# Mutational trials on a minibinder against a Hydrogenophaga Hpt domain-containing protein

The target was an Hpt domain-containing protein from Hydrogenophaga.

Target sequence: MQLIDHATLNELREALGDELDGIVKLYVDGLPEQSAHLVALLSASDWVALRRTAHSLKGSSISMGAEQLGALAAQIEKLAATGMGSTELDTAVARVAALALETANAYVESGWVRT

Starting minibinder sequence: MSALDKALEAFKKFLEDEDKFEDLAEDAEDAAKEDPSSRVKALLTVVKVYAIAGGDLSDDLKKKLKKAMKKLLETAAQ

Backbone model:
């Protein structure tokens, strides 16, 4: 499975034209902070905020064609909704930083991030 | 009034007051449920990316987001 659904991004390019460039950059540049935020919320045992943050990452990732990162965020959202910690939740949150980095790099290497 | 028209009005209010973002996000979600066009998907994408950027966007990034949303709304009026 590819990290990025290029068909999704092609549809966005058709609708947004050159304005897509800013949207891609904003999303990609924000991934490290989103990862760090999930880790901090897990450490604080703030399940409500963890669920909400994961929900937002899921929605933006699916919309940007980052299906694998979206799926991981959806897993975190579902586990946080139980209102308690778990080893599964810890593992999923620990994985998000690496997957977010891989995803950001894929946008750059595929030429979607313009400098 | 269509769901897209409601999203257009919410966007205009958001341009004047960033506290209106949640109203825009709700109207964009509703528009996407009614109209699966690429233009409405793009509107929803812009809204969702704005939501994850956090509250401390640079003025430059805020301008880029508002330009993208304005372009989509101008195209939708056709």
């Amino acid at each position: 499975m590819q990290l990025i659904d290029h068909a999704t991004l092609n549809e966005l390019r058709e609708a947004l034209g050159d304005e897509l460039d800013g949207i891609v950059k904003l999303y990609v540049d924000g991934l490290p902070e989103q990862s760090a935020h999930l880790v901090a919320l897990l450490s604080a045992s703030d399940w409500v905020a963890l669920r909400r943050t994961a929900h937002s990452l899921k929605g933006s990732s699916i919309s940007m064609g980052a299906e694998q990162l979206g799926a991981l965020a959806a897993q975190i959202e579902k586990l946080a909704a139980t209102g308690m910690g778990s080893t599964e939740l810890d593992t999923a949150v620990a994985r998000v930083a690496a997957l977010a980095l891989e995803t950001a790099n894929a946008y750059v290497e595929s030429g979607w991030v313009r400098t | 009034m269509s769901a897209l028209d409601k999203a257009l009005e919410a966007f205009k209010k958001f341009l004047e007051d960033e506290d209106k973002f949640e109203d825009l996000a709700e109207d964009a979600e509703d528009a996407a449920k009614e109209d699966p066009s690429s233009r409405v998907k793009a509107l929803l994408t812009v809204v969702k990316v704005y939501a994850i950027a956090g509250g401390d966007l640079s003025d430059d990034l805020k301008k880029k987001l508002k330009k993208a949303m304005k372009k989509l709304l101008e195209t939708a009026a056709q």

All structures and outcomes described here were predicted computationally, and none was verified by experiment.

## Trial 1: R39K

The mutation R39K replaced Arg39, a residue in binder helix 3 that only grazed target Ala15. It was predicted to be deleterious, so the starting sequence remained the working design. Lys39 made no persistent contact with the target. The positive charge was conserved, which suggested that the reach or shape of arginine mattered, although so marginal a contact explained little.

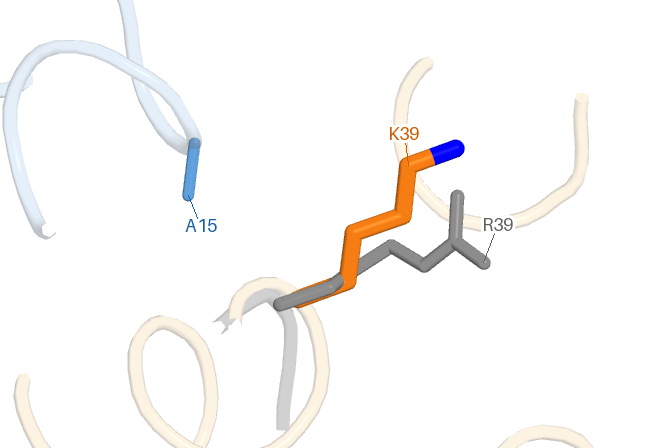
R39K is shown near target Ala15, with the old side chain in gray, the new one in orange and the target residue in blue. These views use one predicted model apiece and draw its polar contacts as dashes; a bond that most other predictions lack is treated as absent in the text.

## Trial 2: A42K/V46Y

Two small hydrophobic residues of binder helix 3 were exchanged in A42K/V46Y. Ala42 had rested against target Leu16, and Val46 against target Leu16 and Ile23. The predicted effect was negative, and the pair was discarded. The variant could not be placed reliably on the target. A charged lysine or a bulky tyrosine may have fitted this aliphatic surface poorly, but their effects were not separable.

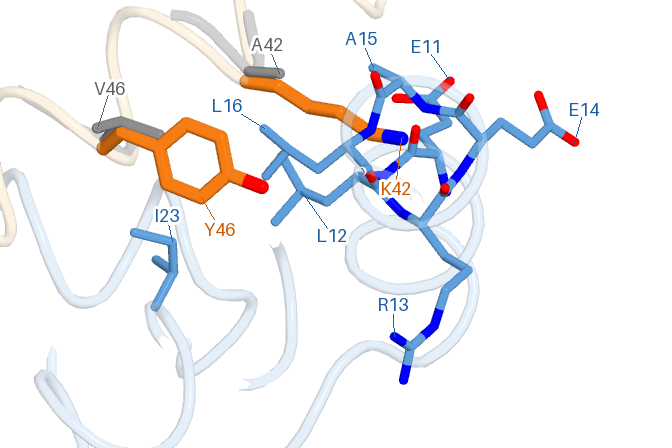
A42K/V46Y is overlaid on the working design's pose, with target residues including Leu12, Leu16 and Ile23.

## Trial 3: T45Q/I52N

T45Q/I52N put two amide side chains into binder helix 3. Thr45 had contacted target Leu12, Ser63 and Met64, while Ile52 had lain against target Tyr27, Gln34, Ser56 and Ser60. Together the mutations were predicted to be strongly deleterious, and neither was kept. No well-defined binding mode emerged. Amides are costly to bury without hydrogen-bond partners, a penalty that could have applied at either site.

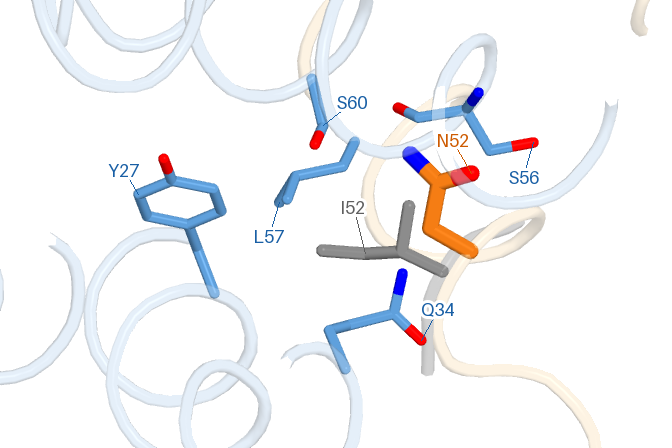
I52N is superimposed on the working design's pose among target Tyr27, Gln34, Ser56, Leu57 and Ser60.

## Trial 4: A68G/L72F

In binder helix 4, A68G/L72F altered Ala68, which lightly touched target Leu16 and Glu19, and Leu72, which packed against target Ala15 and Leu16. The predicted effect was strongly negative, leaving the working design unchanged. The variant's position on the target was uncertain. Glycine may have destabilized the helix, or the rigid phenylalanine ring may have been a poor match for the space leucine had filled.

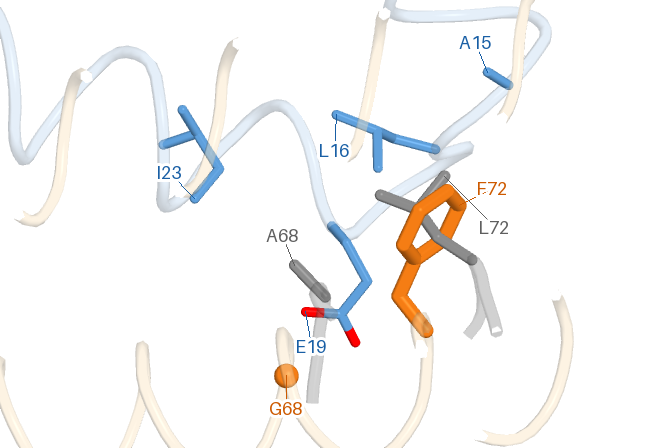
A68G/L72F is shown with target Ala15, Leu16, Glu19 and Ile23.

## Trial 5: K64R/L72Q

K64R/L72Q also lay in binder helix 4, where Lys64 had brushed target Glu19 and Leu72 had covered target Ala15 and Leu16. This combination was predicted to be highly deleterious and was dropped. The modelled complex was too uncertain to assign new contacts. Because arginine preserved the charge at position 64, loss of hydrophobic packing at position 72 seemed the more plausible cause, though it was not tested alone.

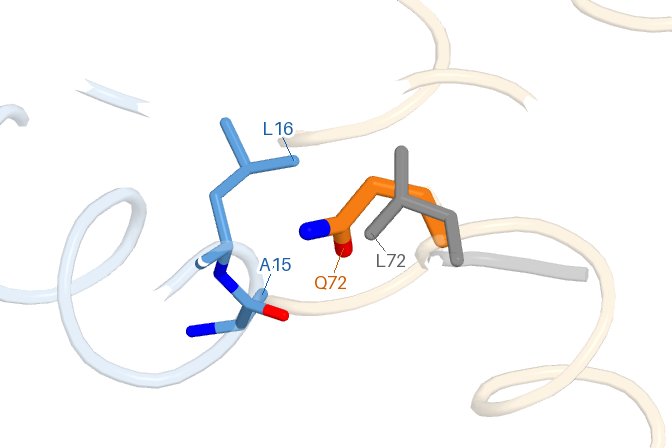
L72Q is laid onto the working design's pose beside target Ala15 and Leu16.

## Trial 6: A42V/L57M

A42V/L57M changed Ala42 in binder helix 3, which contacted target Leu16, and the binder loop residue Leu57, which scarcely reached target Leu26. A large negative effect was predicted, and the working design stood. Although both positions stayed hydrophobic, no dependable docking arrangement was found. Valine is wider than alanine and less favorable in a helix, so it may have disturbed a close fit, but a contribution from Met57 could not be excluded.

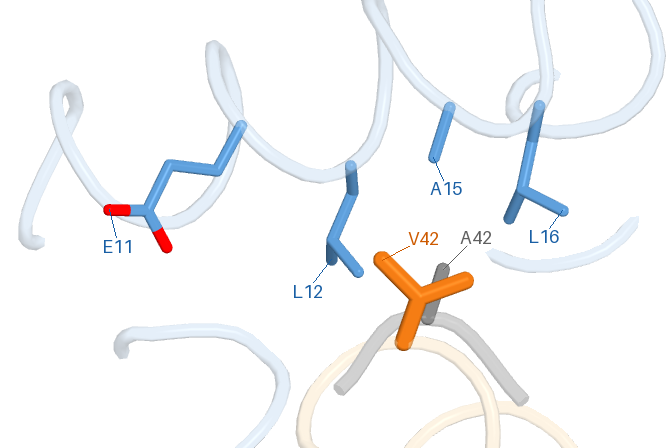
A42V is shown with target Glu11, Leu12, Ala15 and Leu16.

## Trial 7: A68Y

The single mutation A68Y placed an aromatic ring in binder helix 4, where alanine had made glancing contact with target Leu16 and Glu19. It was predicted to be strongly deleterious and was not retained. The binder no longer had a clear orientation on the target. Sparse contact did not necessarily mean spare room, and tyrosine probably crowded either the target or the neighboring part of the binder.

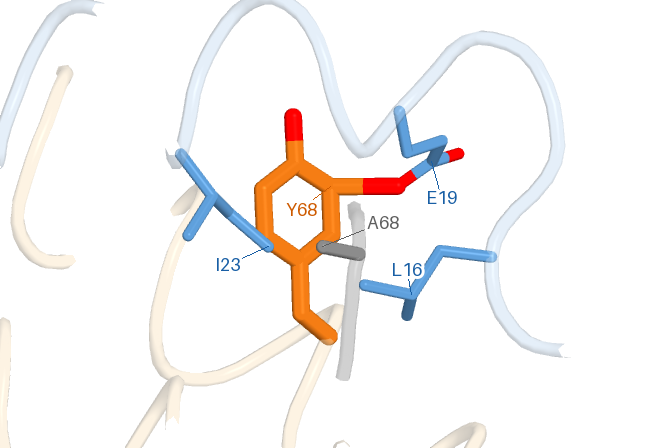
A68Y is shown beside target Leu16, Glu19 and Ile23.

## Trial 8: I52D/A68L

I52D/A68L spanned binder helices 3 and 4. Ile52 had touched target Tyr27, Gln34, Ser56 and Ser60, and Ala68 had just reached target Leu16 and Glu19. The predicted effect was negative, so the working design was kept. New contacts could not be established with confidence. Burial of a carboxylate beside target Tyr27 and crowding by the larger Leu68 were both possible reasons.

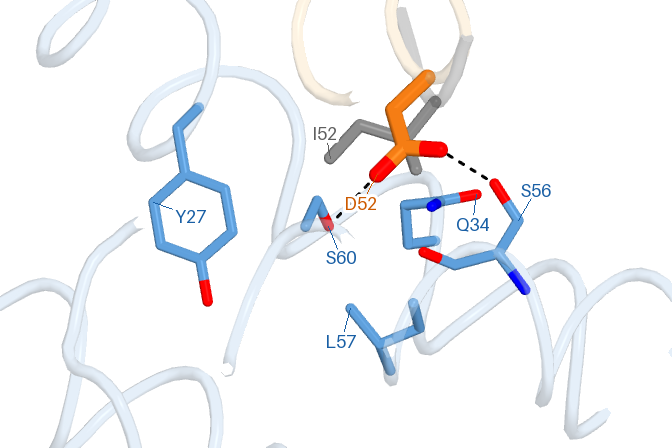
I52D is shown among target Tyr27, Gln34, Ser56, Leu57 and Ser60.

## Trial 9: A42F/I52H

With A42F/I52H, rings replaced two residues of binder helix 3: Ala42, next to target Leu16, and Ile52, next to target Tyr27, Gln34, Ser56 and Ser60. The pair was predicted to be markedly deleterious and was set aside. The binding geometry was unresolved. Phenylalanine may have been too large for the alanine site, and histidine too polar or rigid for the isoleucine site.

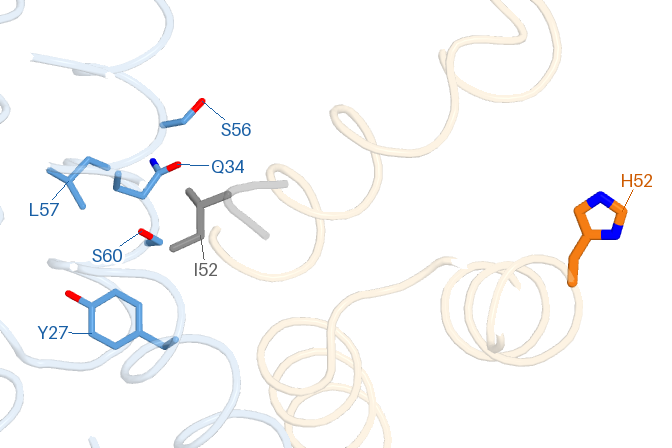
I52H is overlaid on the working design's pose with target Tyr27, Gln34, Ser56, Leu57 and Ser60.

## Trial 10: A42W/K67N

A42W/K67N affected Ala42 in binder helix 3, which sat against target Leu16, and Lys67 in helix 4, which lay along target Glu19. The predicted effect was strongly negative, and neither mutation was carried forward. No trustworthy model of the complex resulted. Tryptophan could have held the helices apart, while asparagine removed a positive charge near an acidic residue. All four larger residues tried at position 42 had fared poorly, but always alongside a second mutation.

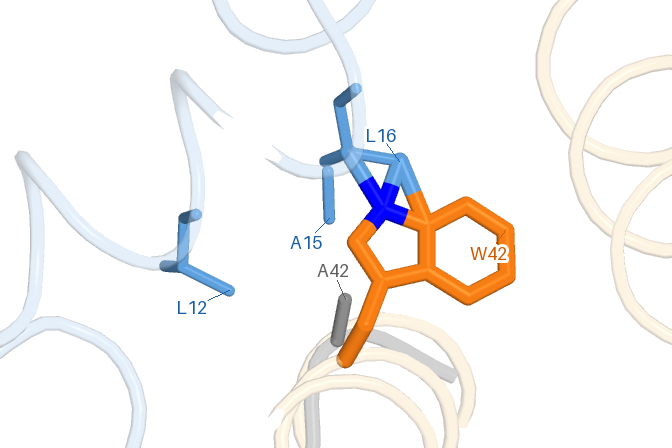
A42W is shown with target Leu12, Ala15 and Leu16.

## Trial 11: V46M

V46M lengthened the side chain in binder helix 3 that contacted target Leu16 and Ile23. On its own, this mutation was predicted to be strongly deleterious, and valine was retained. The variant had no reliable placement on the target. Since methionine is also nonpolar, the site appeared to depend on the compact, branched shape of valine more than on hydrophobicity alone.

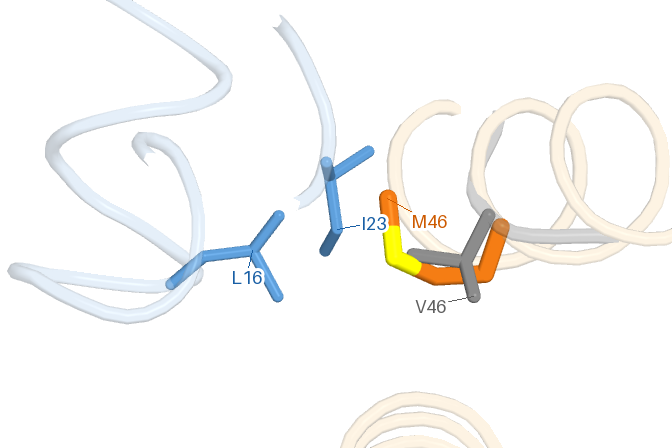
V46M is shown next to target Leu16 and Ile23.

## Trial 12: V46W

V46W substituted tryptophan for the same binder valine, facing target Leu16 and Ile23. Its predicted effect was large and negative, and the working design did not change. The arrangement of the two proteins was again uncertain. Taken with the methionine variant and the earlier pair containing tyrosine, the result suggested that position 46 had little room for a larger side chain.

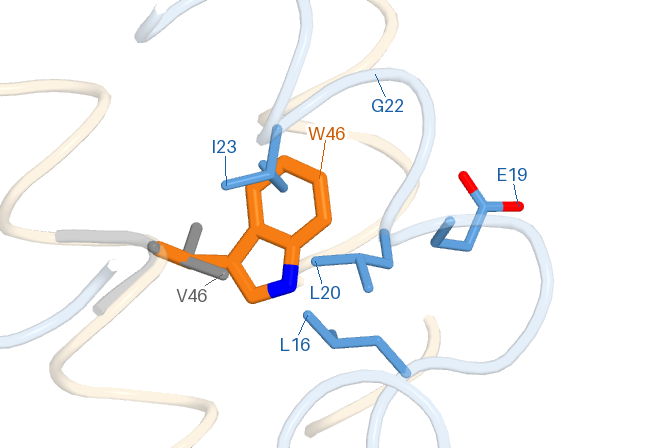
V46W is superimposed on the working design's pose near target Leu16, Glu19, Leu20, Gly22 and Ile23.

## Trial 13: I52M

I52M introduced an unbranched side chain into binder helix 3, where isoleucine had packed against target Tyr27, Gln34, Ser56 and Ser60. The mutation was predicted to be strongly beneficial, and the variant became the working design.

Met52 kept the contacts with target Tyr27, Gln34 and Ser60, gave up Ser56 and reached Gly30. Its backbone also formed a hydrogen bond to target Gln34. Elsewhere, binder Lys41 gained a salt bridge with target Glu11, and binder Val46 lost contact with target Leu16, consistent with a small shift of the helix. Glycine leaves a hollow on a helical surface, and the long, flexible methionine probably filled the one at Gly30 without the polarity of the asparagine, aspartate or histidine tried earlier.

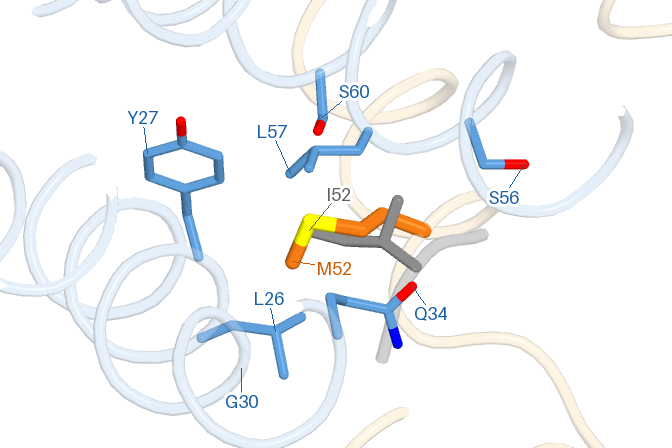
I52M is shown with target residues including Tyr27, Gly30, Gln34, Ser56 and Ser60.

## Trial 14: T45A/A51D

T45A/A51D was made in helix 3 of the working design carrying Met52. There, Thr45 contacted target Leu12, Ser63 and Met64 and hydrogen-bonded to the Ser63 backbone, whereas Ala51 only skimmed target Ser56. The predicted effect was positive, and both mutations entered the working design.

Asp51 formed a salt bridge with target Arg52 and a hydrogen bond to target Ser56. Ala45 still touched target Leu12 and Ser63 but lacked the hydrogen bond and the Met64 contact. The new polar interactions may have outweighed those losses, or alanine may itself have helped by stabilizing the helix and allowing a closer approach. Neither mutation was tested separately.

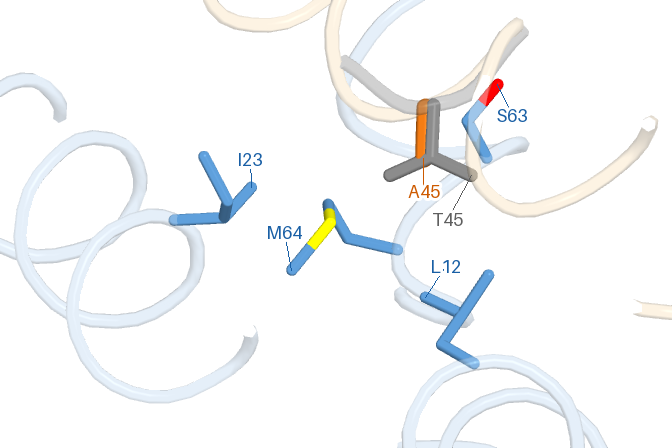
T45A is shown with target Leu12, Ile23, Ser63 and Met64.

## Trial 15: T75L

In binder helix 4, T75L replaced a threonine that hydrogen-bonded to the backbone of target Ala15. The mutation was predicted to be deleterious, so Thr75 stayed. Leu75 packed against Ala15 but made no hydrogen bond. A nonpolar contact with so small a residue apparently did not compensate for the lost polar interaction.

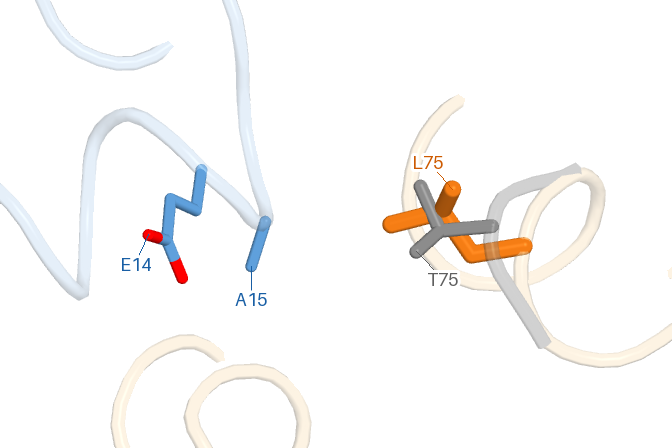
T75L is shown beside target Glu14 and Ala15.

## Trial 16: L4Y/A31V

L4Y/A31V changed Leu4 in binder helix 1 and Ala31 in helix 2, neither of which had a lasting contact with the target. A negative effect was predicted, and the pair was not adopted. The new residues likewise made no steady target contacts, yet binder Val46 regained contact with target Leu16, and binder Leu72 lost contact with target Ala15. The larger side chains may have altered the packing of the binder's own helices, but the contacts did not clearly explain the outcome.

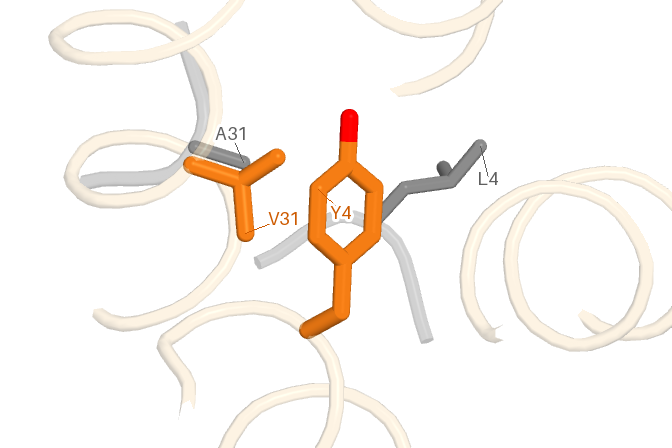
L4Y/A31V is shown, with no target residue near enough to be drawn.

## Final design

The best design overall was that of trial 14, which carried T45A/A51D/I52M. Relative to the starting sequence, the combined predicted effect was strongly positive, and the interface was modelled with confidence.

Final sequence: MSALDKALEAFKKFLEDEDKFEDLAEDAEDAAKEDPSSRVKALLAVVKVYDMAGGDLSDDLKKKLKKAMKKLLETAAQ

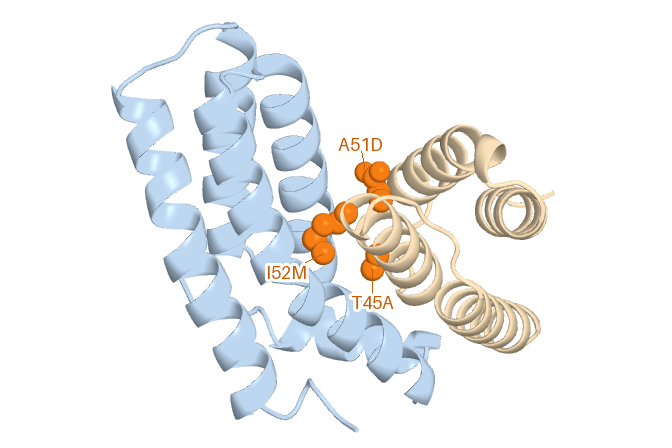
The final complex is shown with the target in pale blue, the binder in pale orange and the T45A/A51D/I52M side chains as orange spheres.

## What the predictions favored

The predictions favored an interface carried by binder helix 3, with compact nonpolar residues at its center. Ala42 met target Leu16, Ala45 met Leu12 and Ser63, and Val46 met Ile23. Binder Val49, which was never mutated, contacted target Ile23, Leu26, Tyr27 and Met64. The clearest gain came from a long, flexible, nonpolar side chain at position 52, where methionine lay over target Tyr27 and Gly30.

Complementary polar groups flanked this center, with binder Lys41 paired to target Glu11 at one end and binder Asp51 to target Arg52 and Ser56 at the other. In helix 4, the favored design kept a small Ala68, an aliphatic Leu72 against target Ala15 and Leu16, and a hydrogen-bonding Thr75 at the Ala15 backbone.

Single mutations argued against larger side chains at binder position 46, tyrosine at 68, leucine at 75 and lysine at 39. Paired mutations gave less certain grounds for avoiding enlargement at 42, polar residues at 52, replacement of Leu72 and added bulk at positions 4 and 31.